# Side-chain swaps in a minibinder against a Bacteroidota response regulator

Target, a response regulator transcription factor from Bacteroidota: MNKIKVMLVDDEPLALEILETYLEQLSDVEHVISCSNALEARDFLKSNEIDVIFTDIQMPQVSGLDFIKTLAIKPLVVFTTAYPNFAAEGFDLDAIDYLLKPISQERFFIKVKYQDIIYIEGLKDYVIIRLDAGRIITLQTMKSLEDKLPPEKFIRIHRSFILATDKILAINGNMVEIKEKNETKLIPIGKNYRDEVDKIISDNKL

Starting minibinder, 72 residues: EERRVPLEEQFRLMAGEKLRKYKVAFLLAFASSVSSLTEEERENHRGSVSISIVGRDDEGLIFRIQFFLEPQ

## The site

All structures and outcomes described here are computed, and none has been measured.

The binder's second helix lies against a largely hydrophobic target surface that includes Tyr22, Phe54, Leu76, Phe108 and Ile110. Its second strand pairs with the target strand running from Phe108 to Val112, while its first strand passes target Thr138, Gln140 and Lys148. Each design is made from, and compared with, the current lead, initially the starting sequence.

## Ser33Ile

If Ser33Ile is made, binding is likely to be compromised. Ser33, in the binder's second helix, rests against target Phe108. The variant cannot be placed reliably, so a poor fit for the branched side chain is only a possible explanation.

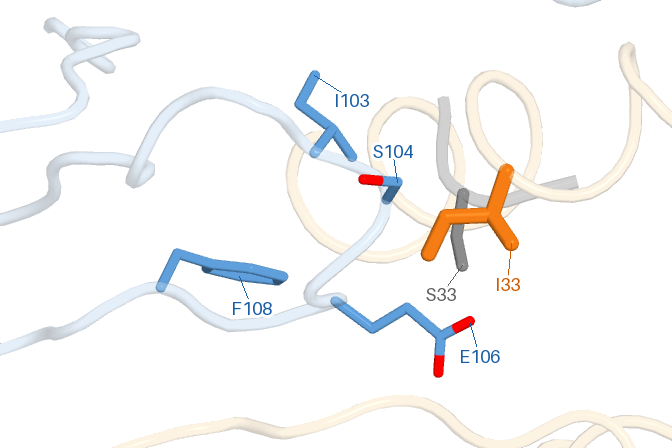
Ser33Ile near target Glu106 and Phe108, with the old side chain gray, the new one orange and target residues blue. Each close-up shows one of several predicted models, with close polar atoms joined by dashes; only those that persist from model to model count as bonds in the text.

## Asp57Trp

Asp57Trp in the binder is predicted to weaken binding. The first-strand aspartate forms a salt bridge with target Lys111 and a backbone hydrogen bond to target Tyr114. No dependable arrangement emerges with tryptophan, which is bulky and cannot supply the charge pair.

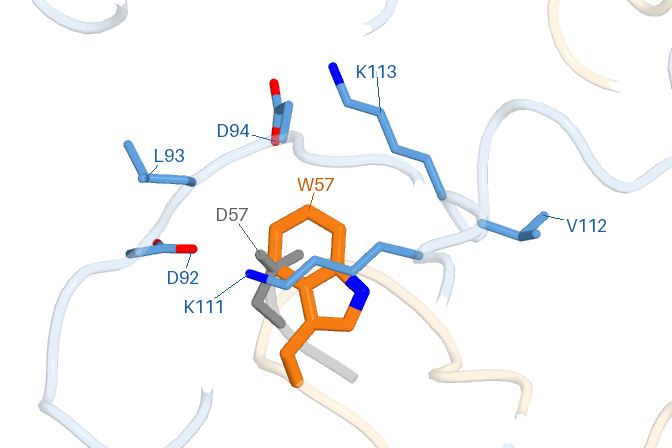
Asp57Trp near target Asp92, Lys111 and Lys113.

## Arg20Gly

As a result of Arg20Gly, predicted affinity increases greatly. The loop arginine touches target Ile4 and hydrogen-bonds to the backbone of target Asn2, whereas glycine only grazes target Ile4 and Ala133. Elsewhere, binder Glu9 gains a hydrogen bond to target Tyr126, and binder Leu13 loses one to target Arg135. Glycine's flexibility may let the binder settle more comfortably. This design becomes the current lead.

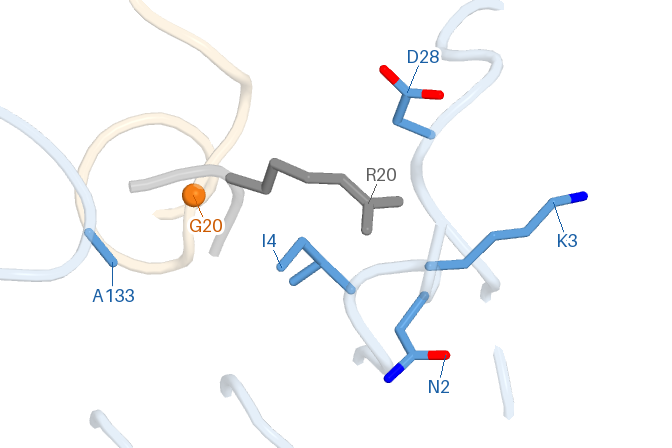
Arg20Gly near target Asn2, Ile4 and Ala133.

## Leu61Asn

Owing to Leu61Asn, the modelled complex weakens sharply. Leu61, in the binder's second strand, pairs its backbone with target Val112 and sets its side chain against target Tyr114 and Leu149. The variant has no trustworthy placement, but a small polar amide plausibly suits these hydrophobic neighbours poorly.

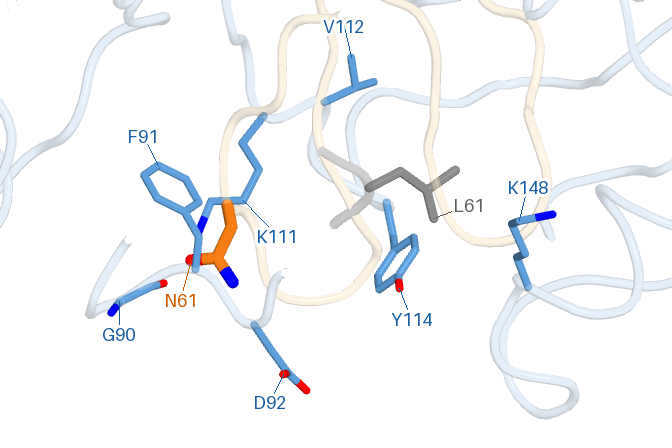
Leu61Asn, laid onto the earlier pose, near target Val112 and Tyr114.

## Val5Phe

With Val5Phe, binding is expected to be severely compromised. The loop valine touches target Tyr126 and Leu139; phenylalanine keeps the former and trades the latter for Ile137. Binder Glu9 also loses its hold on target Tyr126, suggesting that the larger ring disturbs its surroundings.

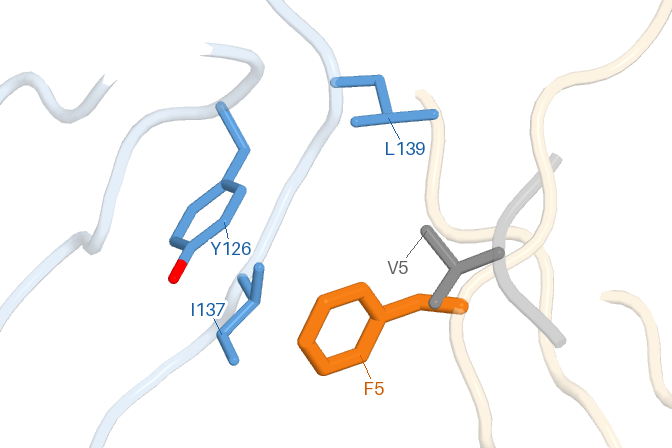
Val5Phe near target Tyr126, Ile137 and Leu139.

## Ser33Tyr and Ile53Leu

Ser33Tyr and Ile53Leu together strengthen predicted binding. Tyrosine retains serine's contact with target Phe108, offering it an aromatic partner. In the first strand, leucine keeps isoleucine's contact with target Lys148 and adds Gln140. Either swap could be responsible, and both pass into the current lead.

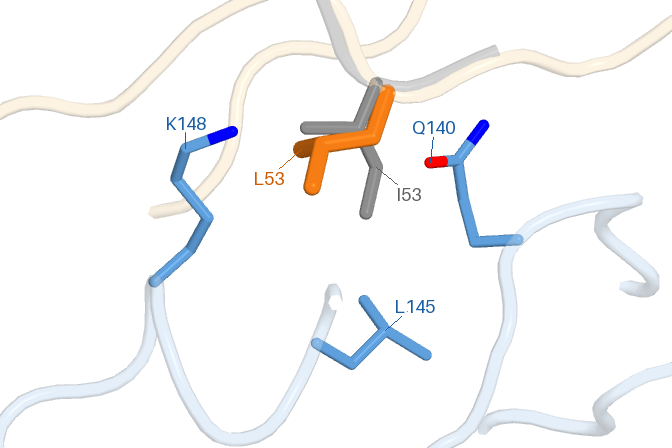
Ile53Leu near target Gln140, Leu145 and Lys148.

## Leu27Ile

As a result of Leu27Ile, computed affinity decreases. Leucine in the second helix leans on target Tyr22, while isoleucine merely brushes target Leu26. The two are equal in size, so the likely difficulty is branching close to the backbone, which alters reach and suits a helix less well.

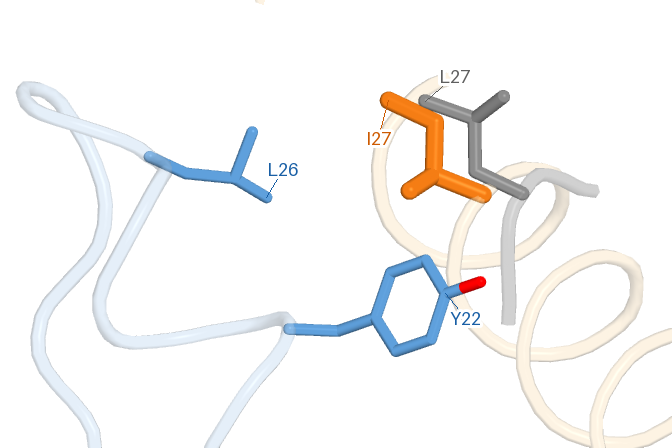
Leu27Ile near target Tyr22 and Leu26.

## Tyr33Arg

Owing to Tyr33Arg, the complex is predicted to weaken greatly. Both side chains touch target Phe108, so the contacts alone do not explain the drop. A flexible, charged chain may cover that ring less effectively than tyrosine does.

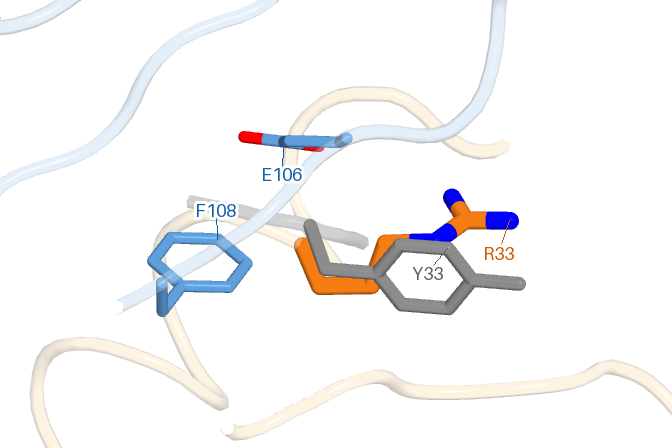
Tyr33Arg near target Glu106 and Phe108.

## Ser32Val

If Ser32Val is made, binding is expected to suffer. Serine in the second helix meets target Phe54 and Phe108, and valine adds target Leu19. However, binder Leu27 leaves target Tyr22, and binder Tyr33 leaves target Phe108. The added bulk may unseat its neighbours.

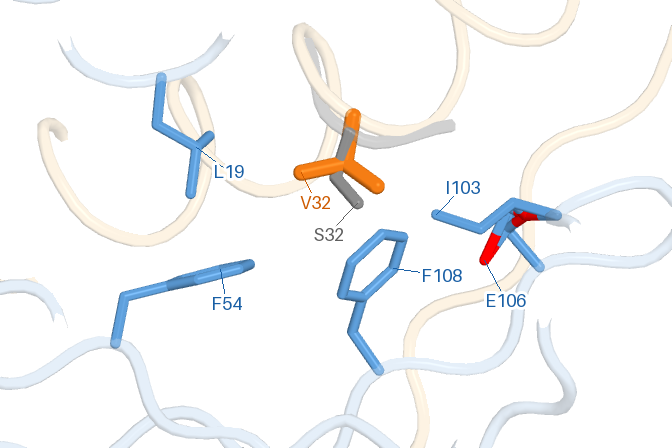
Ser32Val near target Leu19, Phe54 and Phe108.

## Lys23Asp

Lys23Asp in the binder strengthens modelled binding. The second-helix lysine has no consistent target partner, whereas aspartate forms a salt bridge with target Arg135, a plausible source of the gain. The binder also shifts: its first-helix residues Leu7, Glu8 and Phe11 reach target Tyr22, Ser27 and Leu26, respectively, while binder Lys21 and Tyr22 leave target Leu76. This design becomes the current lead.

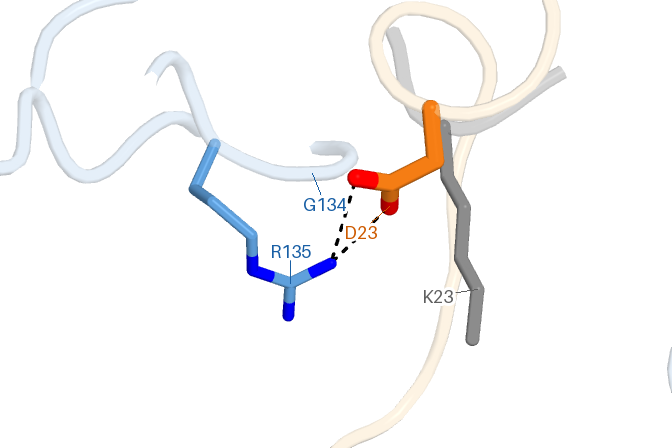
Lys23Asp near target Gly134 and Arg135, with the old binder laid onto the new pose.

## Leu53Met

After Leu53Met, predicted affinity holds. Methionine keeps leucine's contacts with target Gln140 and Lys148 and extends to Ser144 and Leu145. The cost of ordering a more flexible chain may offset the wider contact. The current lead keeps leucine.

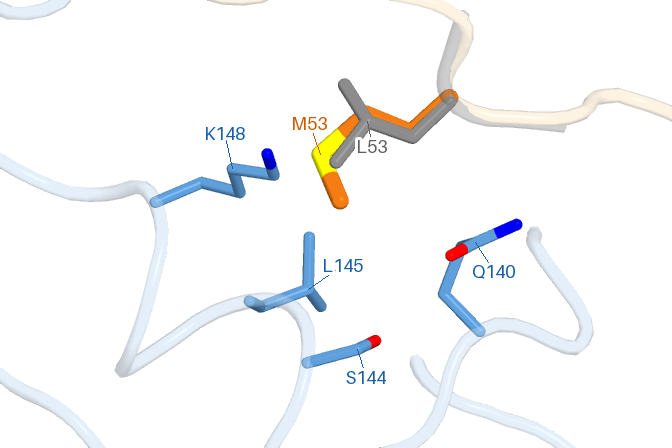
Leu53Met near target Gln140, Ser144, Leu145 and Lys148.

## Arg12Tyr

With Arg12Tyr, the modelled complex stays about as stable as before. The first-helix arginine touches target Asp28, but tyrosine finds no lasting partner. The binder shifts, giving up contacts made by its Leu7, Glu8 and Phe11 while regaining others at target Leu76. The exchange appears roughly even, and the swap is not kept.

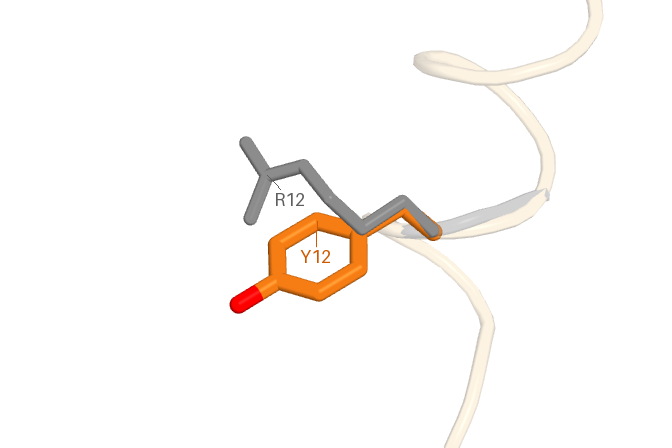
Arg12Tyr, with the old binder laid onto the new pose and no target residue close enough to draw.

## Arg56Ile and Asp57Glu

If Arg56Ile and Asp57Glu are made, predicted binding is essentially untouched. In the first strand, isoleucine still touches target Lys148 but lacks arginine's hydrogen bond to its backbone. Glutamate preserves aspartate's bonds to target Lys111 and Tyr114, although binder Glu59 loses its own salt bridge to that lysine. A single acidic partner may suffice there. Neither swap is carried forward.

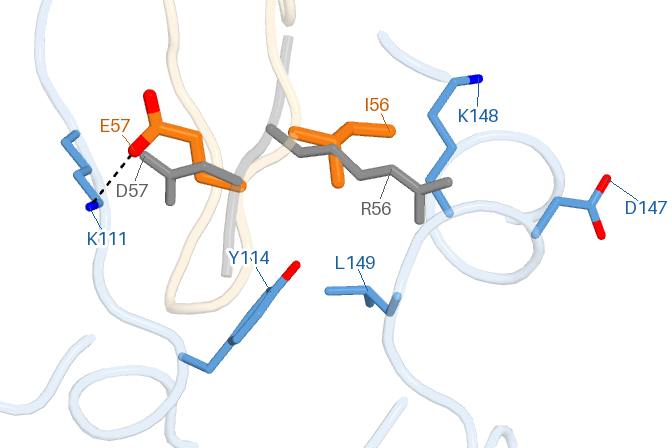
Arg56Ile and Asp57Glu near target Lys111, Tyr114 and Lys148.

## Asp23Gln and Leu61Tyr

Asp23Gln and Leu61Tyr together weaken computed binding. Glutamine gives up the salt bridge to target Arg135 and touches Gly134 instead. Tyrosine keeps leucine's contacts and adds others, including target Ile117, Ile120 and Leu145, as the binder shifts. Lost charge pairing or crowding by the ring could be responsible; this design cannot separate them.

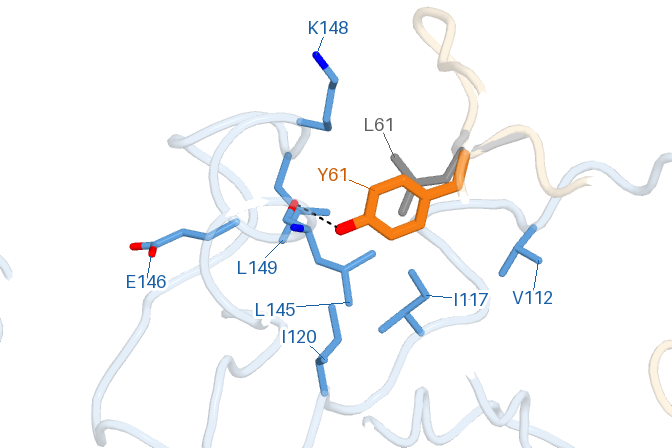
Leu61Tyr near target Ile117, Ile120 and Leu145, with the old binder laid onto the new pose.

## Lys18Pro

Following Lys18Pro, expected affinity holds. The loop lysine's backbone hydrogen-bonds to target Arg135, which proline hardly reaches. The binder shifts and loses first-helix contacts, but new packing at target Arg135 and Leu76 may compensate. The current lead is unchanged.

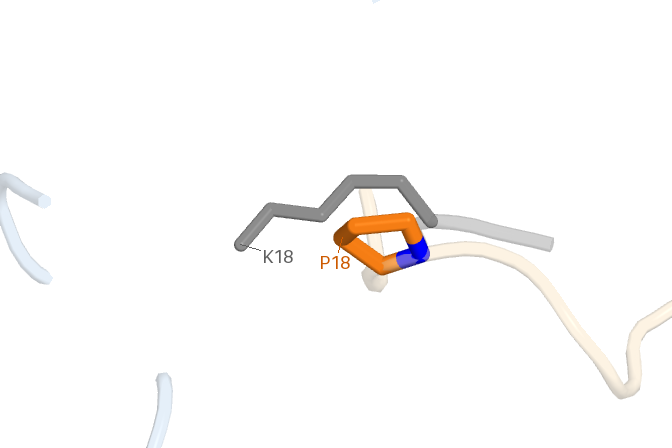
Lys18Pro, with the old binder laid onto the new pose and no target residue within drawing range.

## Leu7Phe

With Leu7Phe, the complex is predicted to remain about as strong. The first-helix leucine rests on target Tyr22, whereas phenylalanine has no settled contact. The binder again shifts its Lys21 and Tyr22 onto target Leu76, perhaps balancing the loss. Leucine is retained.

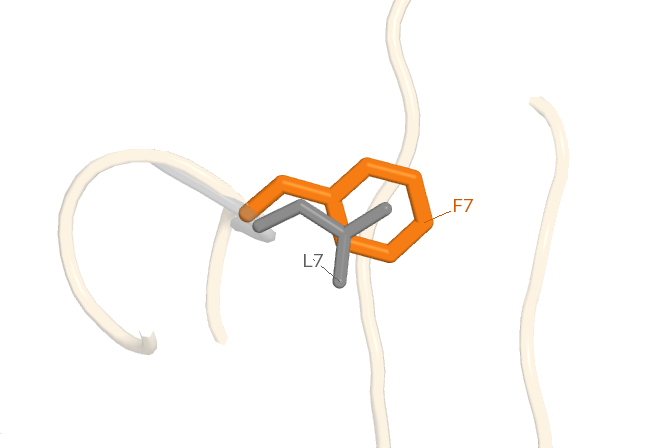
Leu7Phe, with the old binder laid onto the new pose and no target residue near enough to show.

## Leu13Val and Tyr22Gln

If Leu13Val and Tyr22Gln are made, binding is expected to be compromised. In the first helix, valine keeps leucine's contact with target Ile137 but loses Tyr126. Binder Tyr22, in the second helix, lies against target Ile110 and Val112 and hydrogen-bonds to target Asp116 and the Lys113 backbone. In a shifted pose, glutamine loses these interactions while touching target Leu76, Leu131 and Ala133. Losing the ring and its hydroxyl is a plausible cause, though neither swap is tested alone.

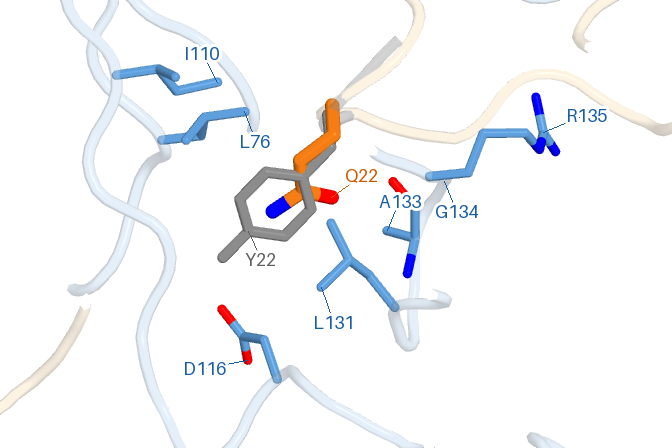
Tyr22Gln near target Leu76, Ile110 and Asp116, with the old binder laid onto the new pose.

## The resulting binder

The best design carries Arg20Gly, Lys23Asp, Ser33Tyr and Ile53Leu, and is predicted to bind far better than the start.

Final sequence: EERRVPLEEQFRLMAGEKLGKYDVAFLLAFASYVSSLTEEERENHRGSVSISLVGRDDEGLIFRIQFFLEPQ

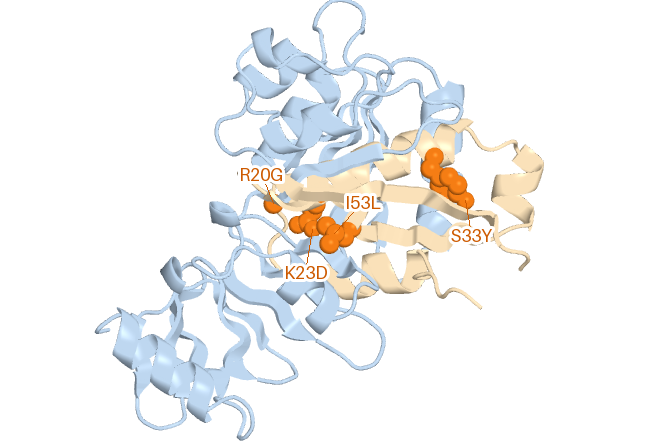
The final complex, with the target pale blue, the binder pale orange and side chains that differ from the start as orange spheres.

## What this target wants

The predictions favor a binder that pairs a strand with target Phe108 to Val112, through binder positions 61, 63 and 65, and lays a helix across the adjoining hydrophobic surface. On the binder, they favor leucine at 27 and 61, valine at 5, glycine at 20 and a small serine at 32. Tyrosine is favored at 33, although it has no steady contact in the final pose. Support for tyrosine at 22 comes from a paired swap, and leucine and methionine serve similarly at 53.

Acidic side chains are favored at binder positions 23 and 57, facing target Arg135 and Lys111. Binder positions 7, 12, 18 and 56 tolerate the swaps tried. The predictions disfavor large rings at 5 and 57, asparagine at 61, arginine at 33, and branching next to the backbone at helical positions 27, 32 and 33. Matching shape and charge appears to matter more than simply touching more of the target.